Designing a minibinder against a Rhizobium/Agrobacterium PAS domain

The target is a PAS domain-containing protein from the Rhizobium/Agrobacterium group, and the sequence used here may be just one domain of it.

Target sequence: MLQFMKPGFGTILPEDGRAHEEWVEALMRQDYVIETWHCDLSTGLFSVGEAAKARHGLSDRLCGLLDIIRGYHPDQHQTVLNILEQATAAASSFCFCASLEDADGDAIPVFCVGTSRIDQAAGRMQGVFAFMPVED

The binder starts as an 88-residue design with this sequence: NLEELDEEAQKVLGRIDFDLGFFVIKMKIDPEELEELMDKLFDFAEKNNMSIEELKEKAIEKVFEFFKKKGKDVKEVIDYLKKKFKIR

Computed backbone of the complex, before any changes:
């Protein structure tokens, strides 16, 4: 399953809890660090964990969409943004893989699985990131 | 720095950052160029003591200049932001 999702690839479906669970389970079979994230669509702000901050190169400044994607390889920006745009338009289940840079400058994968819930008062997205573990 | 900016200012700038991320893809603008604009807006907001309404107006002005300088149709973007900020 993870072999199938290379950097720059992703998929989005109408909201589907079974697909979401299946994707998360596939990531959990790998020895990845799993962190939750969420986004309040009324503000456009993301809340992410410490591994996500370190791997995406995020500061303590507020975390917006451009902050999340700026660390990804430019060739992957269109796929990621197209998926997220569709997720803001209708309740969806989605996943994607992108490339981040490690300390040596080598490309490493990050996986994202998420769901979106859209209503007229407020919408949200939430999900998990999966990262390769850092050796002690 | 989150502690240096008022929470409401952070929400204004976050909304712009989020929404413009989609417009730059549609208009084939390099997202890194828009990120430069956003960094300047953050710095401006941190260094100046302005009301939330002044920040919204300044941000819209800078977004207008950015897209116009790129030769893009600014109407859709500006109308969208004015609606989000409830500006006539």
């Amino acid at each position: 399953m993870l072999q199938f999702m290379k950097p720059g690839f992703g998929t989005i479906l109408p909201e589907d809890g079974r697909a979401h669970e299946e994707w998360v389970e596939a990531l959990m079979r790998q020895d990845y660090v799993i962190e939750t994230w969420h986004c309040d669509l009324s503000t456009g702000l993301f809340s992410v964990g410490e591994a996500a901050k370190a791997r995406h190169g995020l500061s303590d400044r507020l975390c917006g969409l451009l902050d999340i994607i700026r660390g990804y390889h430019p060739d992957q920006h269109q796929t990621v943004l197209n998926i997220l745009e569709q997720a803001t338009a209708a309740a969806s289940s989605f996943c994607f893989c992108a490339s981040l840079e490690d300390a040596d400058g080598d490309a490493i994968p990050v996986f994202c699985v998420g769901t979106s819930r859209i209503d007229q008062a407020a919408g949200r997205m939430q999900g998990v990131f999966a990262f390769m573990p850092v050796e002690d | 720095n989150l502690e240096e900016l008022d929470e409401e200012a952070q929400k204004v700038l976050g909304r712009i950052d989020f929404d413009l991320g989609f417009f730059v893809i549609k208009m084939k603008i390099d997202p890194e160029e828009l990120e430069e604009l956003m960094d300047k807006l953050f710095d401006f907001a941190e260094k100046n003591n302005m009301s939330i309404e002044e920040l919204k107006e300044k941000a819209i002005e800078k977004v207008f200049e950015f897209f116009k300088k790129k030769g893009k149709d600014v109407k859709e973007v500006i109308d969208y932001l004015k609606k989000k900020f409830k500006i006539r």

The target's site draws on strand residues C39, G44, L45, F46 and M125, and on loop residues L41, S42, T43, L62 and G64. Helices supply the rest: L65, L66, D67, I69, R70, H77, Q78, L81, N82, L84, E85 and T88. Nothing here was measured, and all structures and binding outcomes come from a model. Each candidate is made from and compared with the best design so far, called the template. All edits are to the binder.

1. R15F comes out behind in the prediction. In the template, R15 on the binder's first helix lies against target S42 and hydrogen bonds to the backbone of L41 and S42, while its own backbone bonds to that of target T43. Phenylalanine has no side-chain donor to offer this loop, which may be why the model cannot place the candidate reliably.

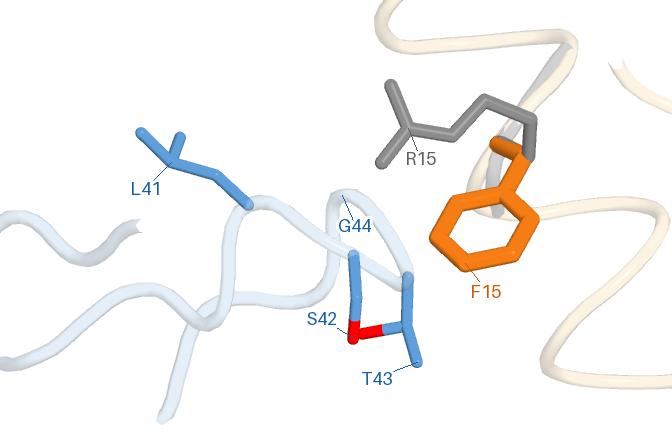
R15F laid onto the earlier design's pose beside target L41, S42, T43 and G44, with the old side chain gray, the new one orange and target residues blue. The close-ups each come from a single predicted structure, whose polar contacts are dashed; a bond that most other predictions lack is treated as absent in the text.

2. With F22W and F42H together, predicted affinity decreases. F22, on the first helix, rests against target L65, L84 and E85, and F42, on the second, touches target L62. Tryptophan may be too bulky and histidine too polar for these spots, but no dependable pose emerges and the two effects cannot be separated.

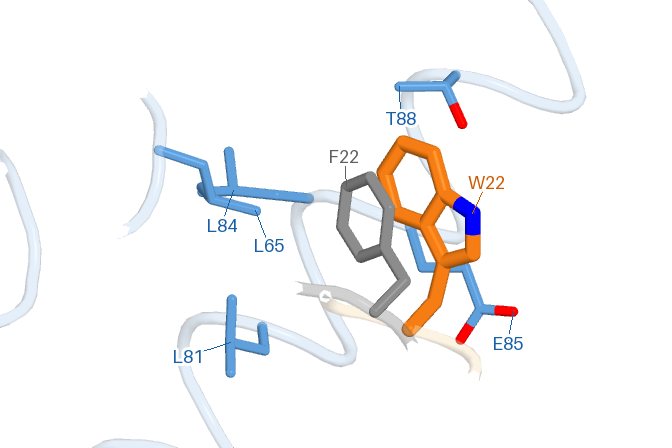
F22W with target L65, L81, L84, E85 and T88.

3. F18A is a poorer predicted binder. The ring of F18 reaches from the first helix into a largely hydrophobic pocket lined by target C39, L41, G44, F46, L65, T88 and M125. Alanine leaves only a methyl group, presumably emptying that pocket, and the binding mode becomes uncertain.

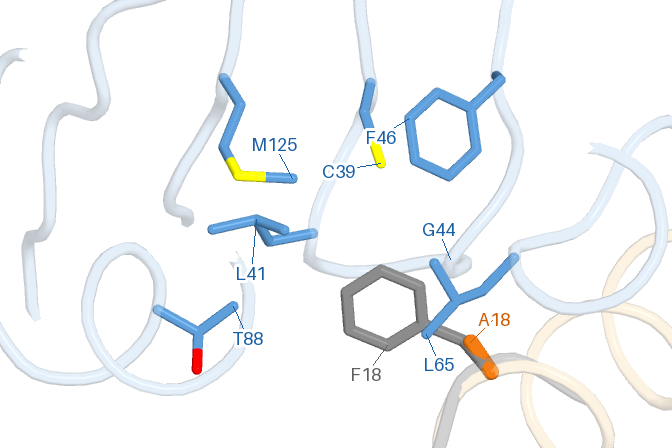
F18A laid onto the earlier design's pose, with target C39, L41, G44, F46, L65, T88 and M125.

4. F22H, on its own, is less likely to bind, by the model. Histidine keeps a flat ring but is smaller and more polar than phenylalanine, a plausible mismatch for target L65 and L84. The model settles on no clear arrangement for the complex.

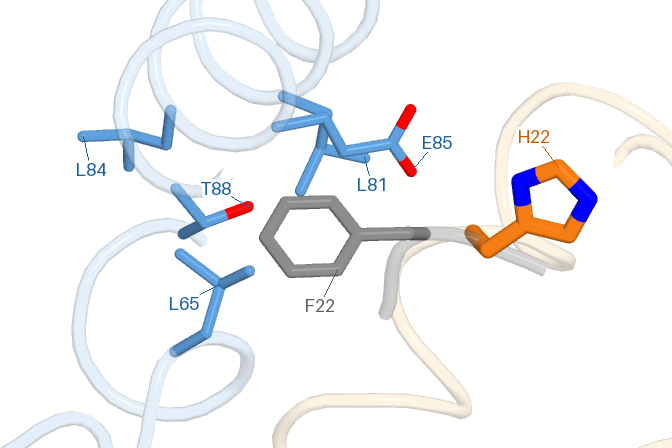
F22H among target L65, L81, L84, E85 and T88.

5. The pair F18V and D43L is predicted to bind more weakly. Binder D43 has no consistent contact with the target, whereas F18 fills the pocket by target F46 and M125. Valine is hydrophobic but short, so lost packing is the likelier cause, as with alanine. With two edits and no reliable pose, that remains an inference.

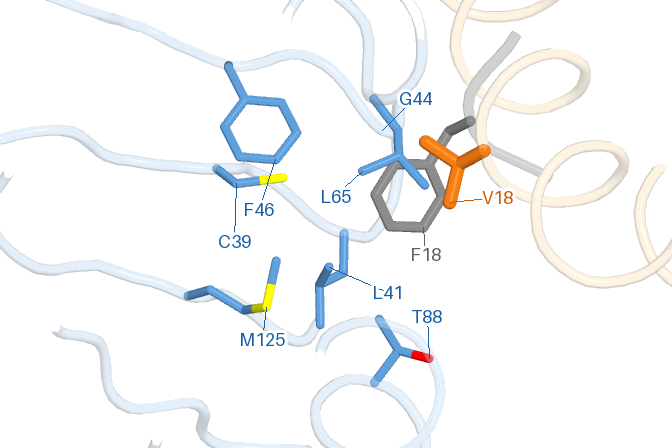
F18V with target C39, L41, G44, F46, L65, T88 and M125.

6. M38I leaves predicted affinity about the same. On the second helix, methionine only grazes target L66, and isoleucine does likewise. Binder P31 picks up a contact with target H77, to no evident benefit. This marginal position seems to accept either hydrophobic side chain, and the template keeps M38.

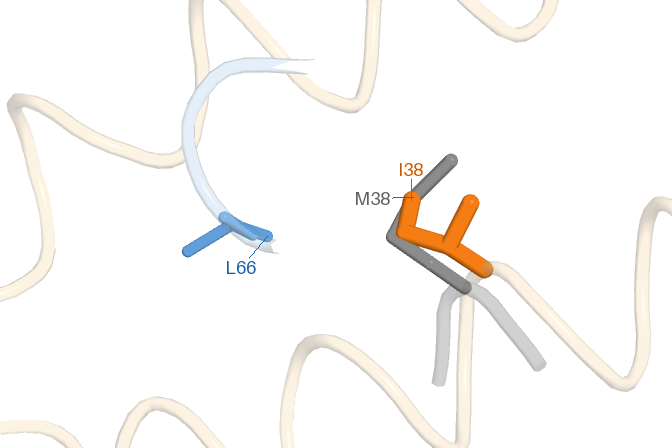
M38I next to target L66.

7. Predicted affinity decreases with L34I. L34, one helical turn from M38, sits against target L66. Isoleucine is the same size but branches closer to the backbone, which could spoil that fit or disturb the helix. The candidate's placement is too uncertain to tell which.

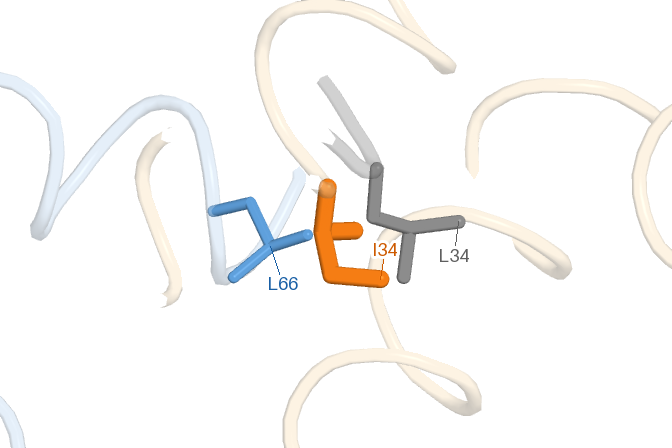
L34I next to target L66.

8. I25M comes out behind the template in the prediction. I25 lies late in the first helix, against target Q78 and L81. Methionine is longer and more flexible and may settle less well on this partly polar surface, though there is no trustworthy pose to confirm it.

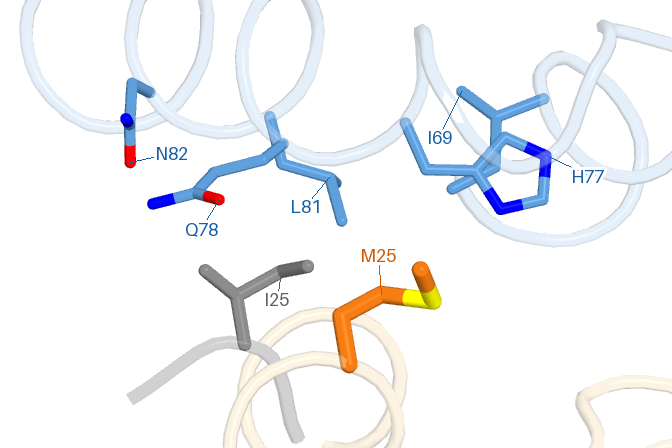
I25M with target I69, H77, Q78, L81 and N82.

9. K11P comes out about level in the prediction. Proline touches target T43 just as lysine does, so the lysine's charge appears dispensable. Elsewhere, binder L2 loses its contact with target R61, and binder D17 is no longer close to the like-charged target D67. Proline often disrupts helices, yet shows no net cost at this point in the first one. The edit is not kept.

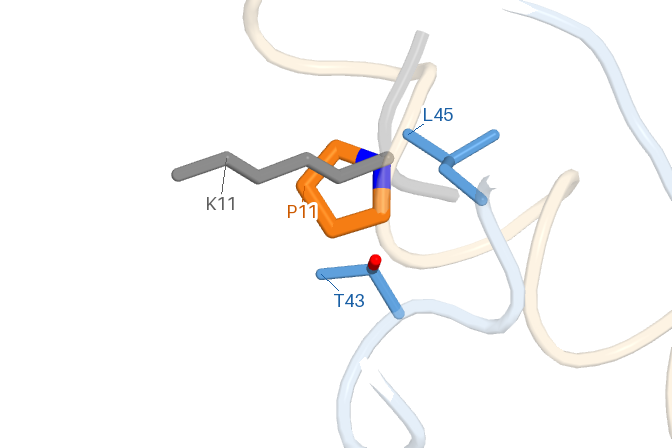
K11P beside target T43 and L45.

10. F22I is a poorer predicted binder. Isoleucine preserves the hydrophobic character facing target L65 and L84, but gives up the ring's reach and flat face. The model is unsure how this candidate docks. Taken with the histidine result, this suggests that position 22 needs both shape and hydrophobicity.

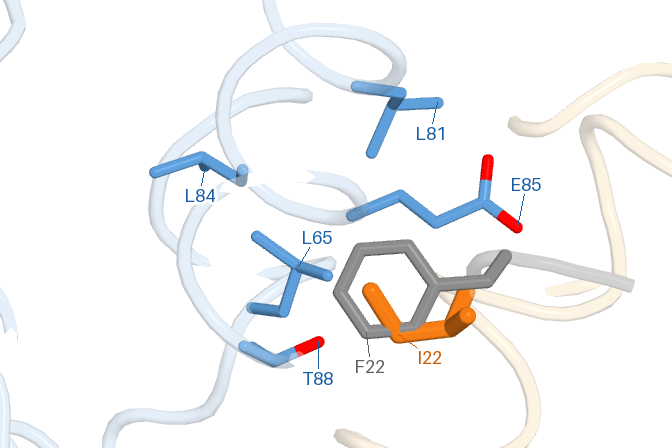
F22I among target L65, L81, L84, E85 and T88.

11. P31L is predicted to bind more tightly. Proline, early in the second helix, only brushes target L66 and H77. Leucine extends far enough to nestle against target L66, I69, R70 and H77, probably covering hydrophobic surface that proline left open. Binder V24 also gains a contact with target L81, while binder L2 loses target R61. This candidate becomes the template.

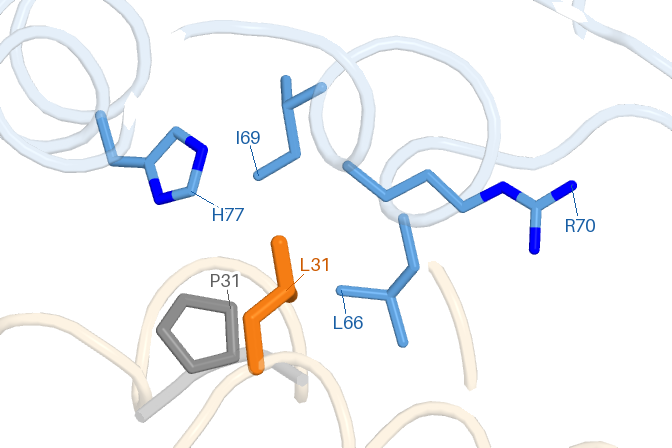
P31L with target L66, I69, R70 and H77.

12. With I25N, predicted affinity increases. In the current template, isoleucine touches target Q78, L81 and N82. Asparagine keeps the first two contacts and forms a hydrogen bond to N82, which neither isoleucine nor methionine can do with its side chain. Nearby, binder K26 gains a salt bridge to target E85, and target L81 trades its contact with binder V24 for one with L31. Better polar pairing is a reasonable explanation, and N25 joins L31 in the template.

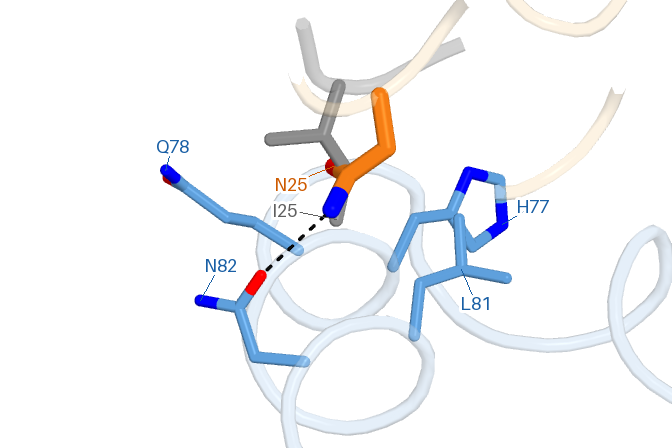
I25N with target H77, Q78, L81 and N82.

13. F22E combined with L34Q is far less likely to bind, by the model. F22 now contacts target L65, L81, L84, E85 and T88, and L34 still rests on target L66. Glutamate would bring a negative charge among leucines and close to target E85, while glutamine would put a polar group against L66. Either could hurt, and no convincing pose remains.

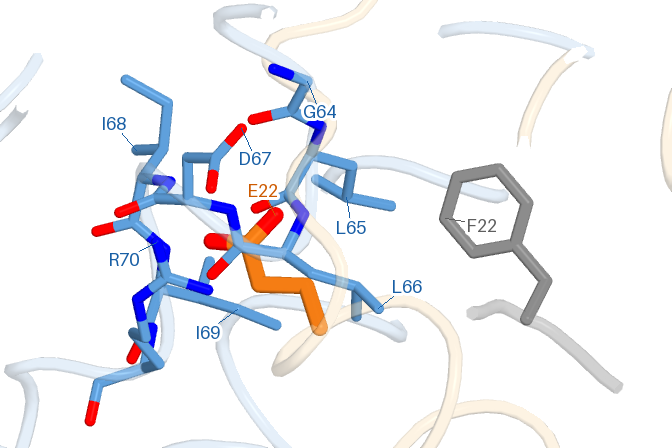
F22E laid onto the earlier design's pose, with target G64, L65, L66, D67, I68, I69 and R70.

14. D17E comes out ahead in the prediction. Aspartate, on the first helix, touches target G64 and L66 and hydrogen bonds to the backbone of L65 and L66. The longer glutamate keeps the L65 bond and the L66 packing, but loses the other contacts and sits near the like-charged target D67. Binder F18 also loses touch with target C39. These contacts do not explain the gain, but E17 enters the template.

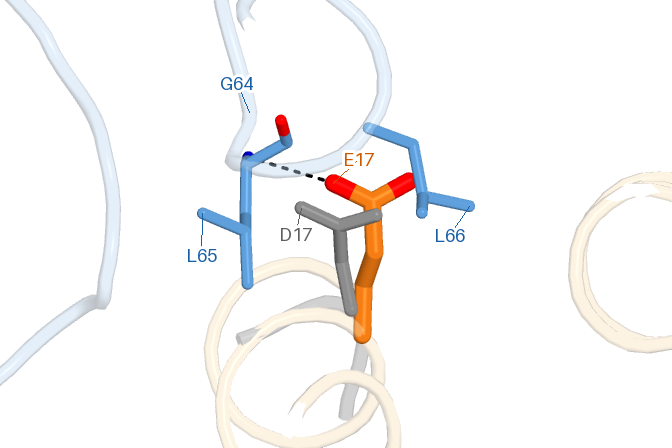
D17E beside target G64, L65 and L66.

15. E17L is predicted to bind more weakly. Leucine still lies against target L66 and removes the like-charge pairing with target D67, but the hydrogen bond to the backbone of target L65 disappears. Both aspartate and glutamate make that bond, which appears to be worth more than relief from the repulsion.

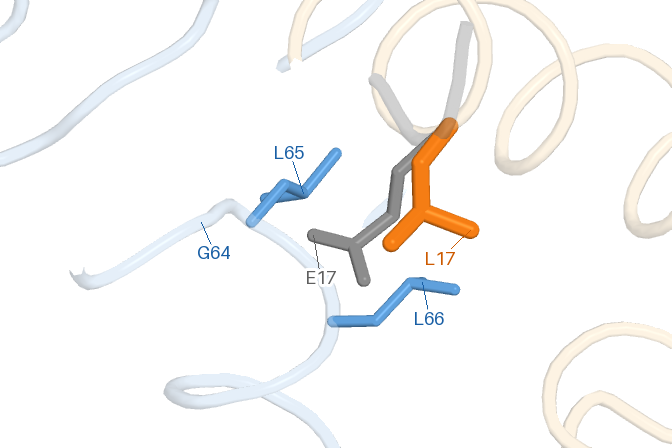
E17L beside target G64, L65 and L66.

16. F22H, tried again on the current template, falls far behind in the prediction. Phenylalanine contacts target L65, L81, L84, E85 and T88, whereas histidine holds on to E85 alone. Losing every leucine contact supports the idea that this surface calls for a large nonpolar ring.

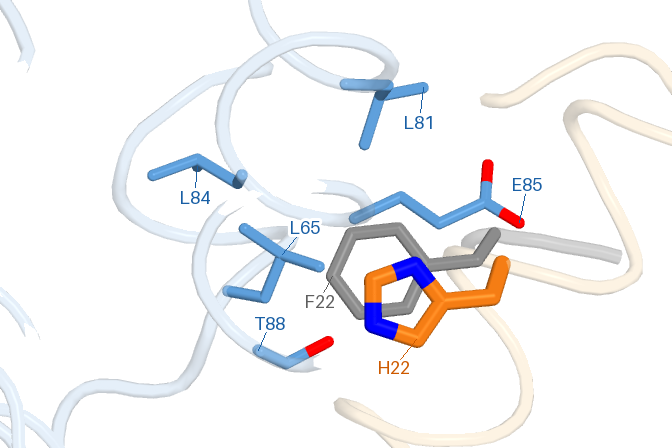
F22H with target L65, L81, L84, E85 and T88.

17. R15W is less likely to bind, by the model. Tryptophan preserves the backbone-to-backbone bond with target T43 and leans on S42 and T43, but exchanges arginine's hydrogen bond to the backbone of target L41 for one to S42. Binder E17 also gains a bond to the backbone of target L66. The added contacts do not pay off. Since phenylalanine also fares worse here, arginine's reach to the L41 backbone may be what matters.

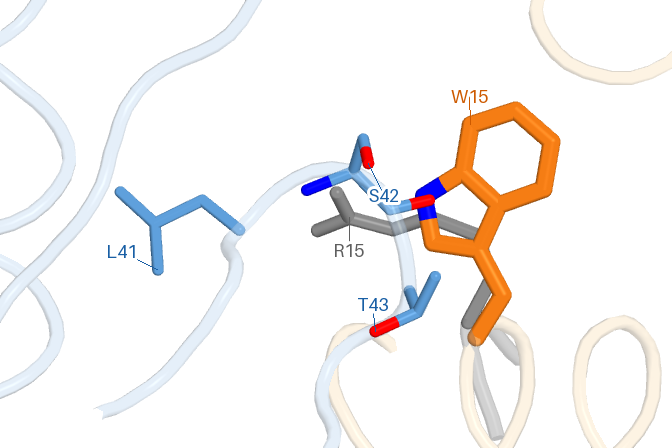
R15W against target L41, S42 and T43.

18. F42Y together with V74P is a better predicted binder. Neither position 42, on the second helix, nor position 74, on the fourth, holds a consistent target contact before or after. The changes appear elsewhere: binder E17 gains a hydrogen bond to the backbone of target L66, and binder L31 and M38 gain contacts with that residue, while L31 lets go of target L81. A shift in how the binder's helices sit could be responsible, though neither edit can be credited alone. Both are kept.

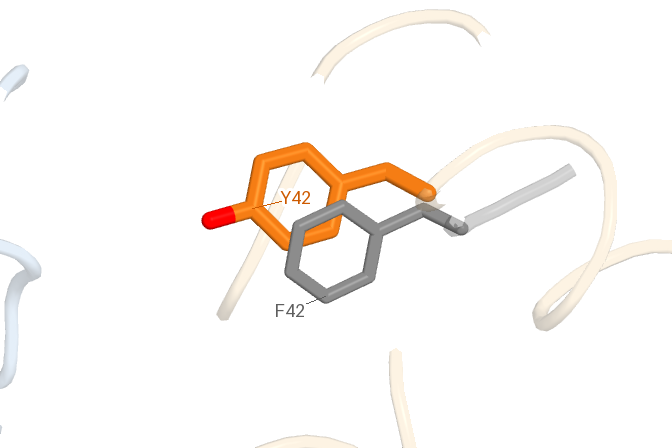
F42Y, with no target residue close enough to be drawn.

That last candidate is the best overall, carrying D17E, I25N, P31L, F42Y and V74P. It comes out far ahead of the starting design in the prediction, and the model is confident in its interface.

Final sequence: NLEELDEEAQKVLGRIEFDLGFFVNKMKIDLEELEELMDKLYDFAEKNNMSIEELKEKAIEKVFEFFKKKGKDPKEVIDYLKKKFKIR

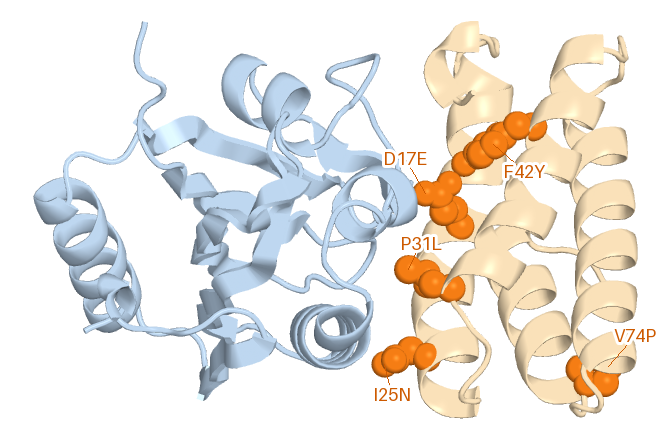
The whole final complex, with the target pale blue, the binder pale orange and side chains that differ from the start as orange spheres.

Against this target, the predictions favor two phenylalanines on the binder's first helix: F18 in the pocket around target L41, F46, L65 and M125, and F22 against target L65, L81 and L84. On the second helix they favor leucines at 31 and 34, both meeting target L66, with L31 also reaching target I69 and H77. Positions 11 and 38 appear more forgiving, and the benefit of Y42 and P74 is known only as a pair.

Around this hydrophobic core, the predictions favor polar groups with specific partners: arginine at 15 for the backbone of target L41, glutamate at 17 for the backbone of target L65 and L66, and asparagine at 25 for target N82. The final model also has salt bridges from binder K26 to target E85 and from binder E35 to target R70, though neither position was edited.

The predictions argue against shrinking F18, making position 22 polar or aliphatic, and putting isoleucine at 34 or methionine at 25. They also argue against replacing R15 with an aromatic residue or E17 with leucine, even where the substitute adds packing or removes a like charge.